The binder covers a largely helical surface near the C-terminus of a DUF305 domain-containing protein from Alphaproteobacteria, where small and aliphatic side chains lie among polar and charged ones. All structures and binding effects described here are computed predictions, not measurements.

The target sequence is: MNTVKTLFATTLVATTFAFAAHAQDPVFQLPEQCNVVPAMGAMAHGAMGHGGMHGDQSGDMGSGMMGMMDMEDVDLESMPEHVQDNMRRMMISMPAMQDGMMNEDADVAFACGMIAHHQGAIDMAQVLIAHGKDPQMLALANQIIAAQVVEMEEMRNWLAENAN

The starting design, a three-helix minibinder of 82 residues, is: MKKKKKQKKIKKILIELVDFFQKELKKLAKDSDNPDAKKMLKNFEQLREAIKKSNFKDKGSVKVILEAMIFMAIQMLRILKD

Each design modifies the incumbent, the best design so far, and its changes are carried forward only where stated.

The first design changes aspartate 36 to tyrosine in helix 2, where the aspartate grazes target Ala139. The binder's predicted hold is essentially unchanged. Tyr36 rests against target Pro135, Gln136 and Ala139, but binder Arg78 leaves target Leu138, perhaps offsetting the gain.

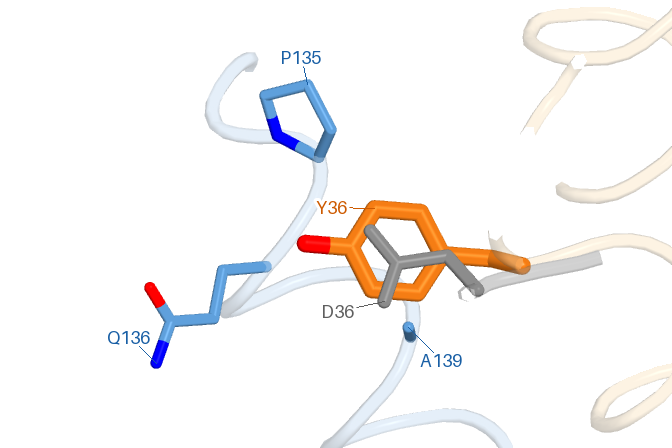
Aspartate 36 to tyrosine beside target Pro135, Gln136 and Ala139, with the old side chain gray, the new one orange and target residues blue. These views use one predicted model apiece and draw its polar contacts as dashes; some don't hold up in repeat predictions, and the text doesn't count them.

Glutamate 24 to glutamine, in helix 1, is paired with lysine 59 to arginine, in a loop. Glu24 touches target Leu7, while Lys59 has no steady partner. Recognition is expected to continue much as before. Gln24 moves to target Val4 and Phe8 and Arg59 stays free, suggesting an even trade.

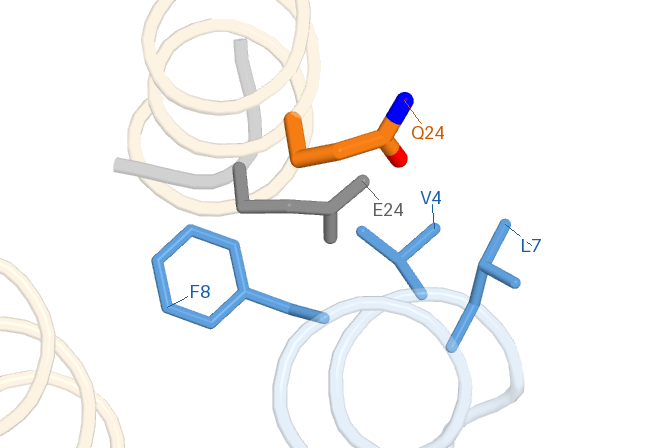
Glutamate 24 to glutamine, with target Val4, Leu7 and Phe8.

Changing glutamine 46 to aspartate alters a helix 2 residue lying against target Ala146. Relative to the incumbent, modelled binding is impaired. Asp46 only brushes target Val150; a shorter, charged side chain probably suits this nonpolar patch poorly.

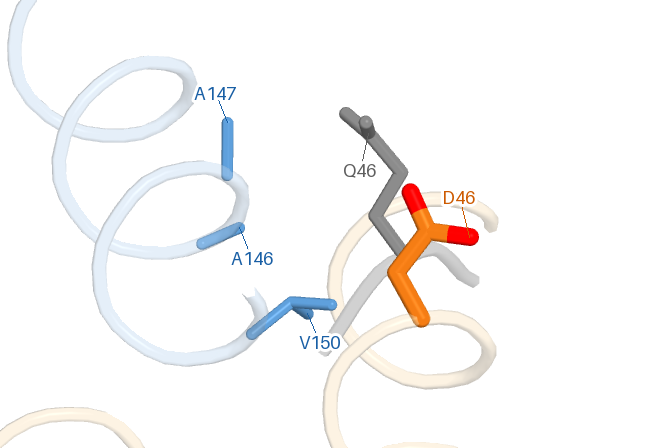
Glutamine 46 to aspartate, with target Ala146, Ala147 and Val150.

Glutamate 24 to valine replaces the side chain that meets target Leu7. This binder is a comparable predicted hit to the incumbent. Val24 contacts target Phe8, and its helix 1 neighbours gain contacts too, apparently to little effect.

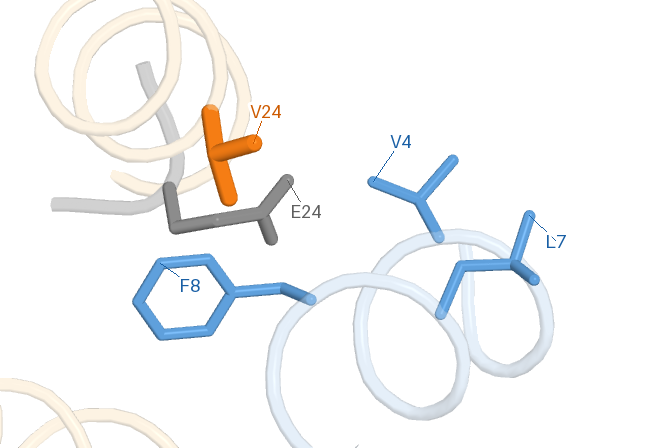
Glutamate 24 to valine, with target Val4, Leu7 and Phe8.

In helix 3, isoleucine 65 to methionine accompanies arginine 78 to tyrosine. Ile65 touches target Glu153; Arg78 touches target Leu138 and hydrogen-bonds to the backbone of Ile129 and Gly132. The computed hold is far weaker. Met65 keeps its partner whereas Tyr78 has none, which implicates the lost arginine bonds, although neither change is tested alone.

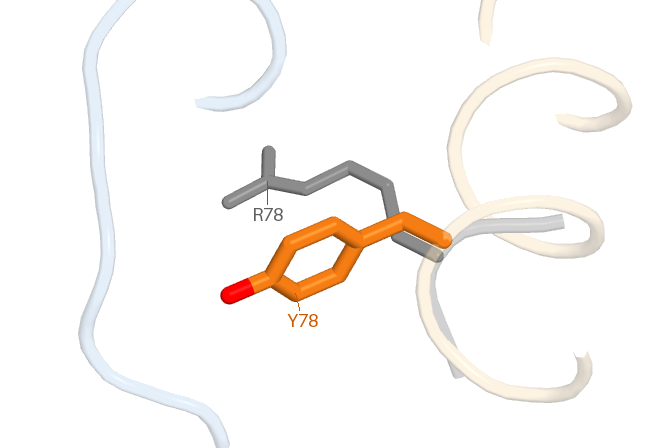
Arginine 78 to tyrosine, with the old binder laid onto the new pose and no target residue near enough to draw.

Isoleucine 13 to asparagine replaces a helix 1 residue that skims target Phe17. Predicted recognition stays about level. Asn13 has no lasting contact, and the binder shifts, gaining some contacts and losing others, so the isoleucine seems dispensable.

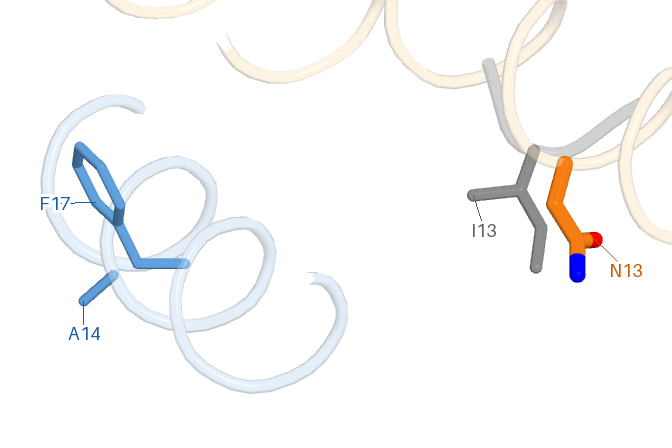
Isoleucine 13 to asparagine, with target Ala14 and Phe17.

The next design combines lysine 57 to tryptophan with valine 62 to lysine. Lys57, in the loop, grazes target Ala160 and Glu161; Val62, in helix 3, makes no steady target contact. Predicted binding is greatly impaired. The binder cannot be placed reliably, so contacts offer no explanation, though a charge at position 62 might disturb its own fold.

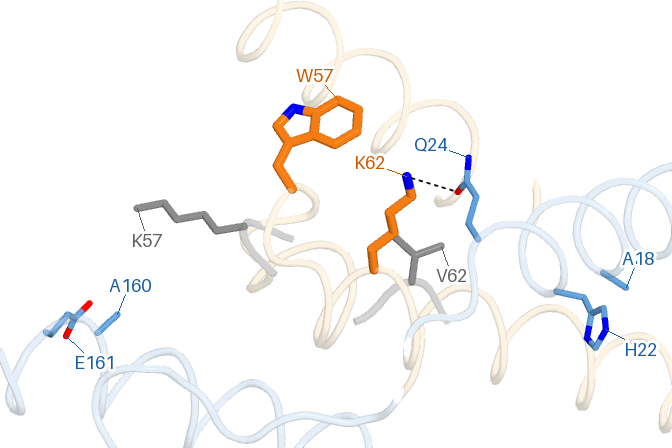
Valine 62 to lysine and lysine 57 to tryptophan, with target Ala18, His22, Gln24, Ala160 and Glu161.

Glutamine 46 to phenylalanine comes with aspartate 58 to leucine. Gln46 meets target Ala146, while Asp58, in the loop, touches target Pro31 and forms a salt bridge with Arg156. The result is a far weaker predicted hit, with no trustworthy pose. Leucine cannot form that bridge, but the bulky phenylalanine may share the blame.

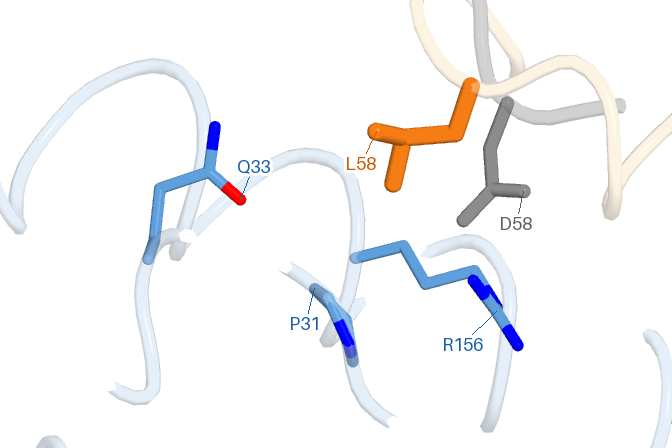
Aspartate 58 to leucine, with target Pro31, Gln33 and Arg156.

Glutamate 24 to isoleucine is joined by isoleucine 70 to leucine in helix 3. Glu24 contacts target Leu7, and Ile70 lacks a steady partner. The modelled hold is stronger, and this design becomes the incumbent. Ile24 lies against target Leu7 and Phe8, and Leu70 against target Thr15, Thr16 and Phe19. Added nonpolar packing plausibly helps, though the two contributions are not separated.

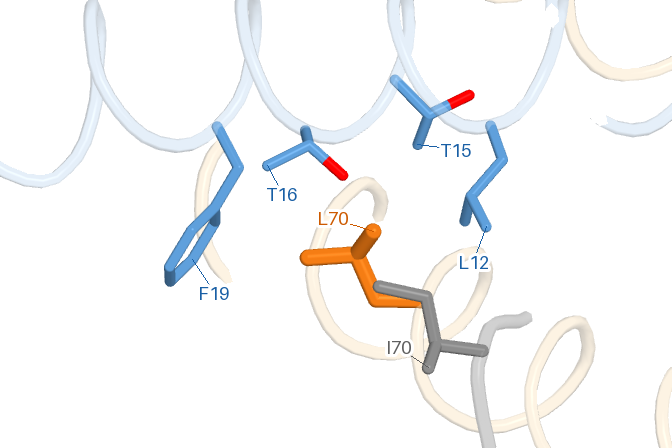
Isoleucine 70 to leucine, with target Leu12, Thr15, Thr16 and Phe19.

Glutamine 75 to threonine shortens a helix 3 residue touching target Asn142. Recognition is predicted to improve, and the change is kept. Thr75 reaches target Ile129 and Leu138 as well as Asn142, suggesting that a compact side chain fits more closely here.

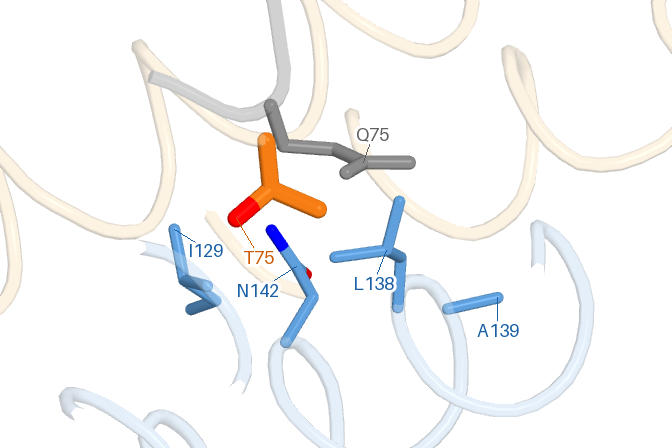
Glutamine 75 to threonine, with target Ile129, Leu138, Ala139 and Asn142.

Valine 64 to lysine alters a helix 3 residue seated on target Val149 and Met152. Carrying it, the binder is severely impaired in computed binding. Lys64 hydrogen-bonds to target Gln119 but abandons both nonpolar partners, probably being too long and too charged for that site.

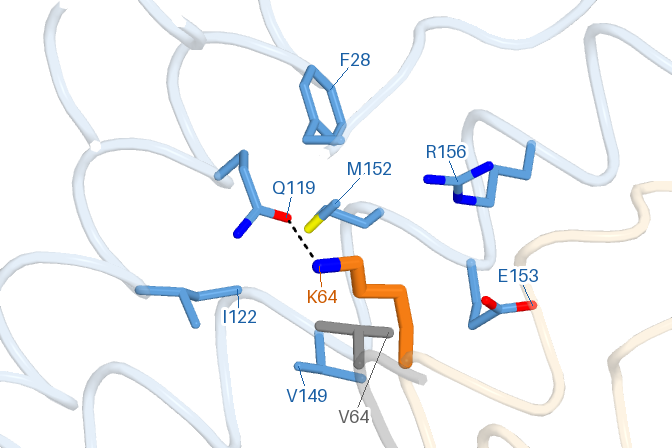
Valine 64 to lysine, with target Phe28, Gln119, Val149, Met152 and neighbours.

Leucine 25 to asparagine, in helix 1, is combined with leucine 80 to glutamate, in helix 3. Leu25 rests on target Phe8, and Leu80 brushes target Lys5. The design is a comparable predicted hit. Asn25 only grazes target Phe8, as Glu80 does Met1 and Lys5, so both leucines appear peripheral.

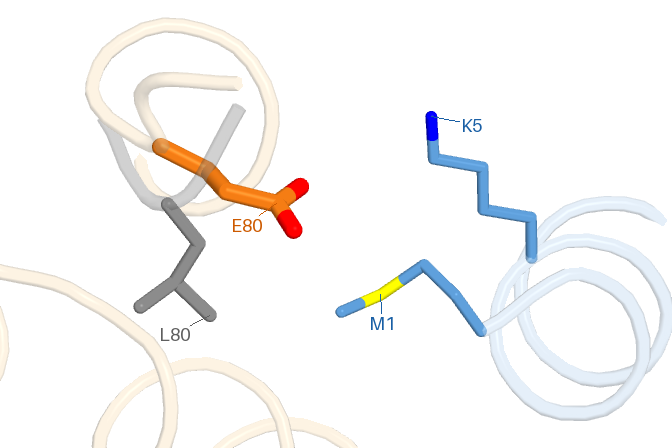
Leucine 80 to glutamate, with target Met1 and Lys5.

Methionine 40 to valine accompanies aspartate 58 to isoleucine. Met40, in helix 2, touches target Ala139 and Asn142; Asp58 meets target Pro31 and pairs with Arg156. The predicted hold is much weaker. The pose shifts and Val40 retains only Asn142, while Ile58 touches more of the target but forms no salt bridge. Extra packing may be a poor substitute for that charge pair, though Val40 could also matter.

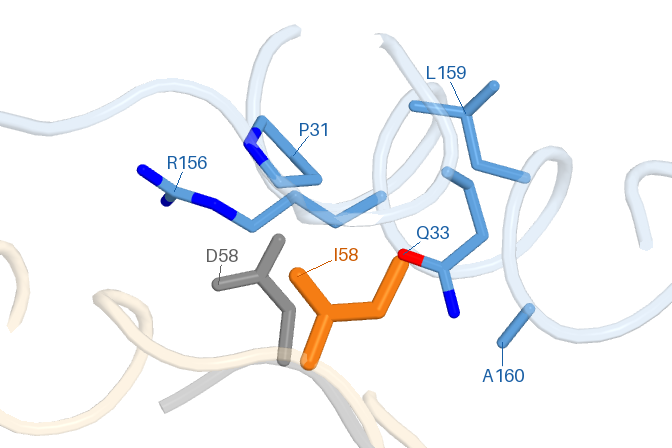
Aspartate 58 to isoleucine, with target Pro31, Gln33, Arg156, Leu159 and Ala160.

Helix 3 next receives leucine 66 to threonine and phenylalanine 71 to threonine. Leu66 contacts target Phe19, and Phe71 contacts target Gln126 and Ile129. Recognition is expected to deteriorate. The threonines keep those partners and add target Ala20 and Ile145 respectively, so the contacts do not readily explain the loss.

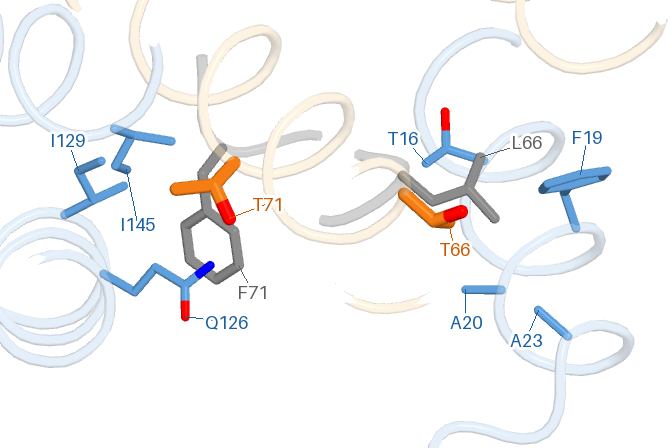
Phenylalanine 71 to threonine and leucine 66 to threonine, with target Phe19, Ala20, Gln126, Ile129, Ile145 and neighbours.

Valine 64 to threonine is paired with threonine 75 to asparagine. Val64 sits on target Val149 and Met152, and Thr75 on target Ile129, Leu138 and Asn142. Modelled binding improves, and both changes enter the incumbent. The packing survives, while Thr64 hydrogen-bonds to target Arg156, and Asn75 to target Asn142 and the Leu138 backbone. Adding bonds without sacrificing fit probably helps, though neither change is isolated.

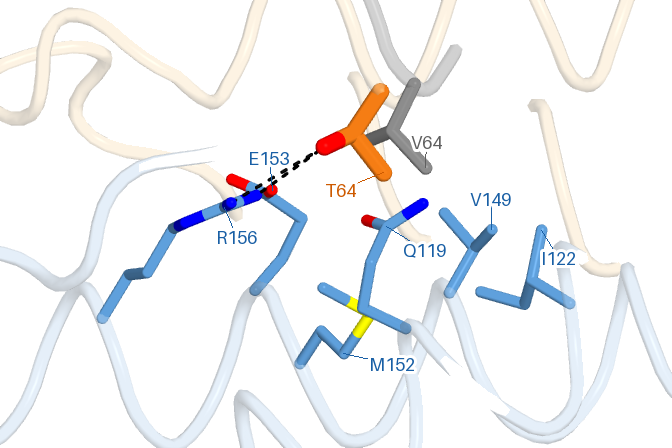
Valine 64 to threonine, with target Val149, Met152, Arg156 and neighbours.

Lysine 63 to isoleucine, in helix 3, comes with phenylalanine 71 to threonine. Lys63 skims target Asp25, Pro26 and Phe28; Phe71 meets target Gln126 and Ile129. This predicted hit is comparable to the incumbent. Thr71 keeps both partners, and Ile63 finds target Phe19. Either Ile63 compensates for Thr71, or Thr71 costs little in this setting.

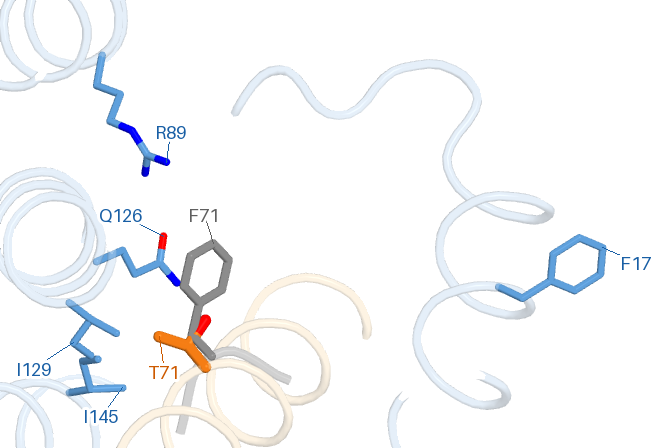
Phenylalanine 71 to threonine, with target Phe17, Arg89, Gln126, Ile129 and Ile145.

Methionine 72 to threonine replaces a helix 3 residue that spans target Asn142, Ile145 and Ala146 and makes a backbone hydrogen bond with Asn142. The computed hold is far weaker. Thr72 still touches and bonds to Asn142 but misses Ile145 and Ala146, suggesting that methionine's nonpolar reach is important.

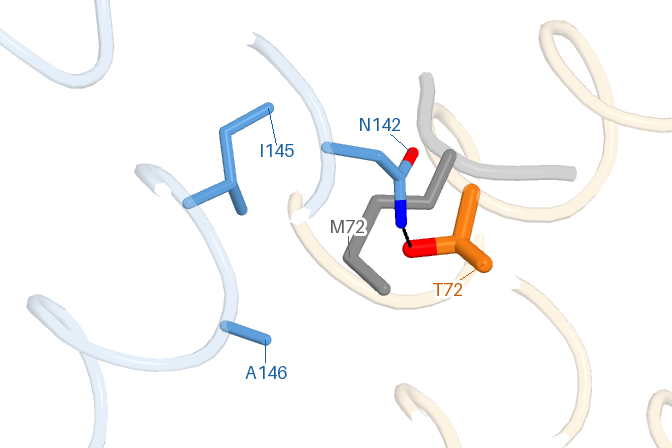
Methionine 72 to threonine, with target Asn142, Ile145 and Ala146.

The best design overall is: MKKKKKQKKIKKILIELVDFFQKILKKLAKDSDNPDAKKMLKNFEQLREAIKKSNFKDKGSVKTILEAMLFMAINMLRILKD

It carries glutamate 24 to isoleucine, valine 64 to threonine, isoleucine 70 to leucine and glutamine 75 to asparagine. It is predicted to bind far better than the starting design, and its interface is modelled with confidence.

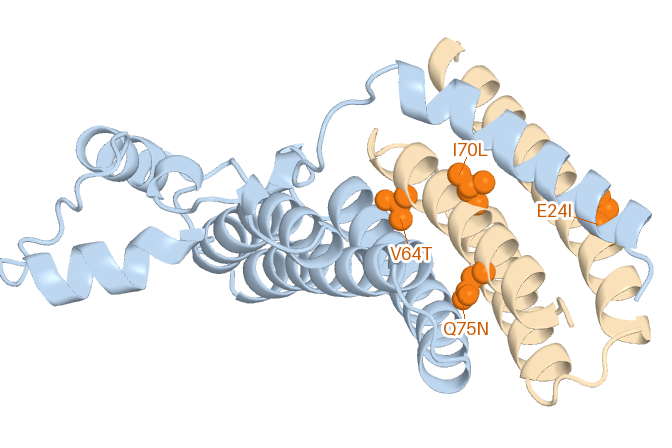
The whole final complex, with the target pale blue, the binder pale orange and side chains that differ from the start as orange spheres.

Against this target, the predictions favor an interface carried by binder helices 2 and 3 and the loop between them. They favor compact residues that both pack and hydrogen-bond at binder positions 64 and 75, a long nonpolar side chain at 72, and glutamine over aspartate at 46. Paired changes suggest keeping binder Asp58 opposite target Arg156 and binder Arg78 against the target backbone, with aliphatic residues at 24 and 70 covering the target's N-terminal segment. The predictions disfavor lysine at 64, shortening 72 to threonine and, less certainly, trading the charges at 58 and 78 for hydrophobic or aromatic side chains. Additional contacts alone do not reliably improve predicted binding.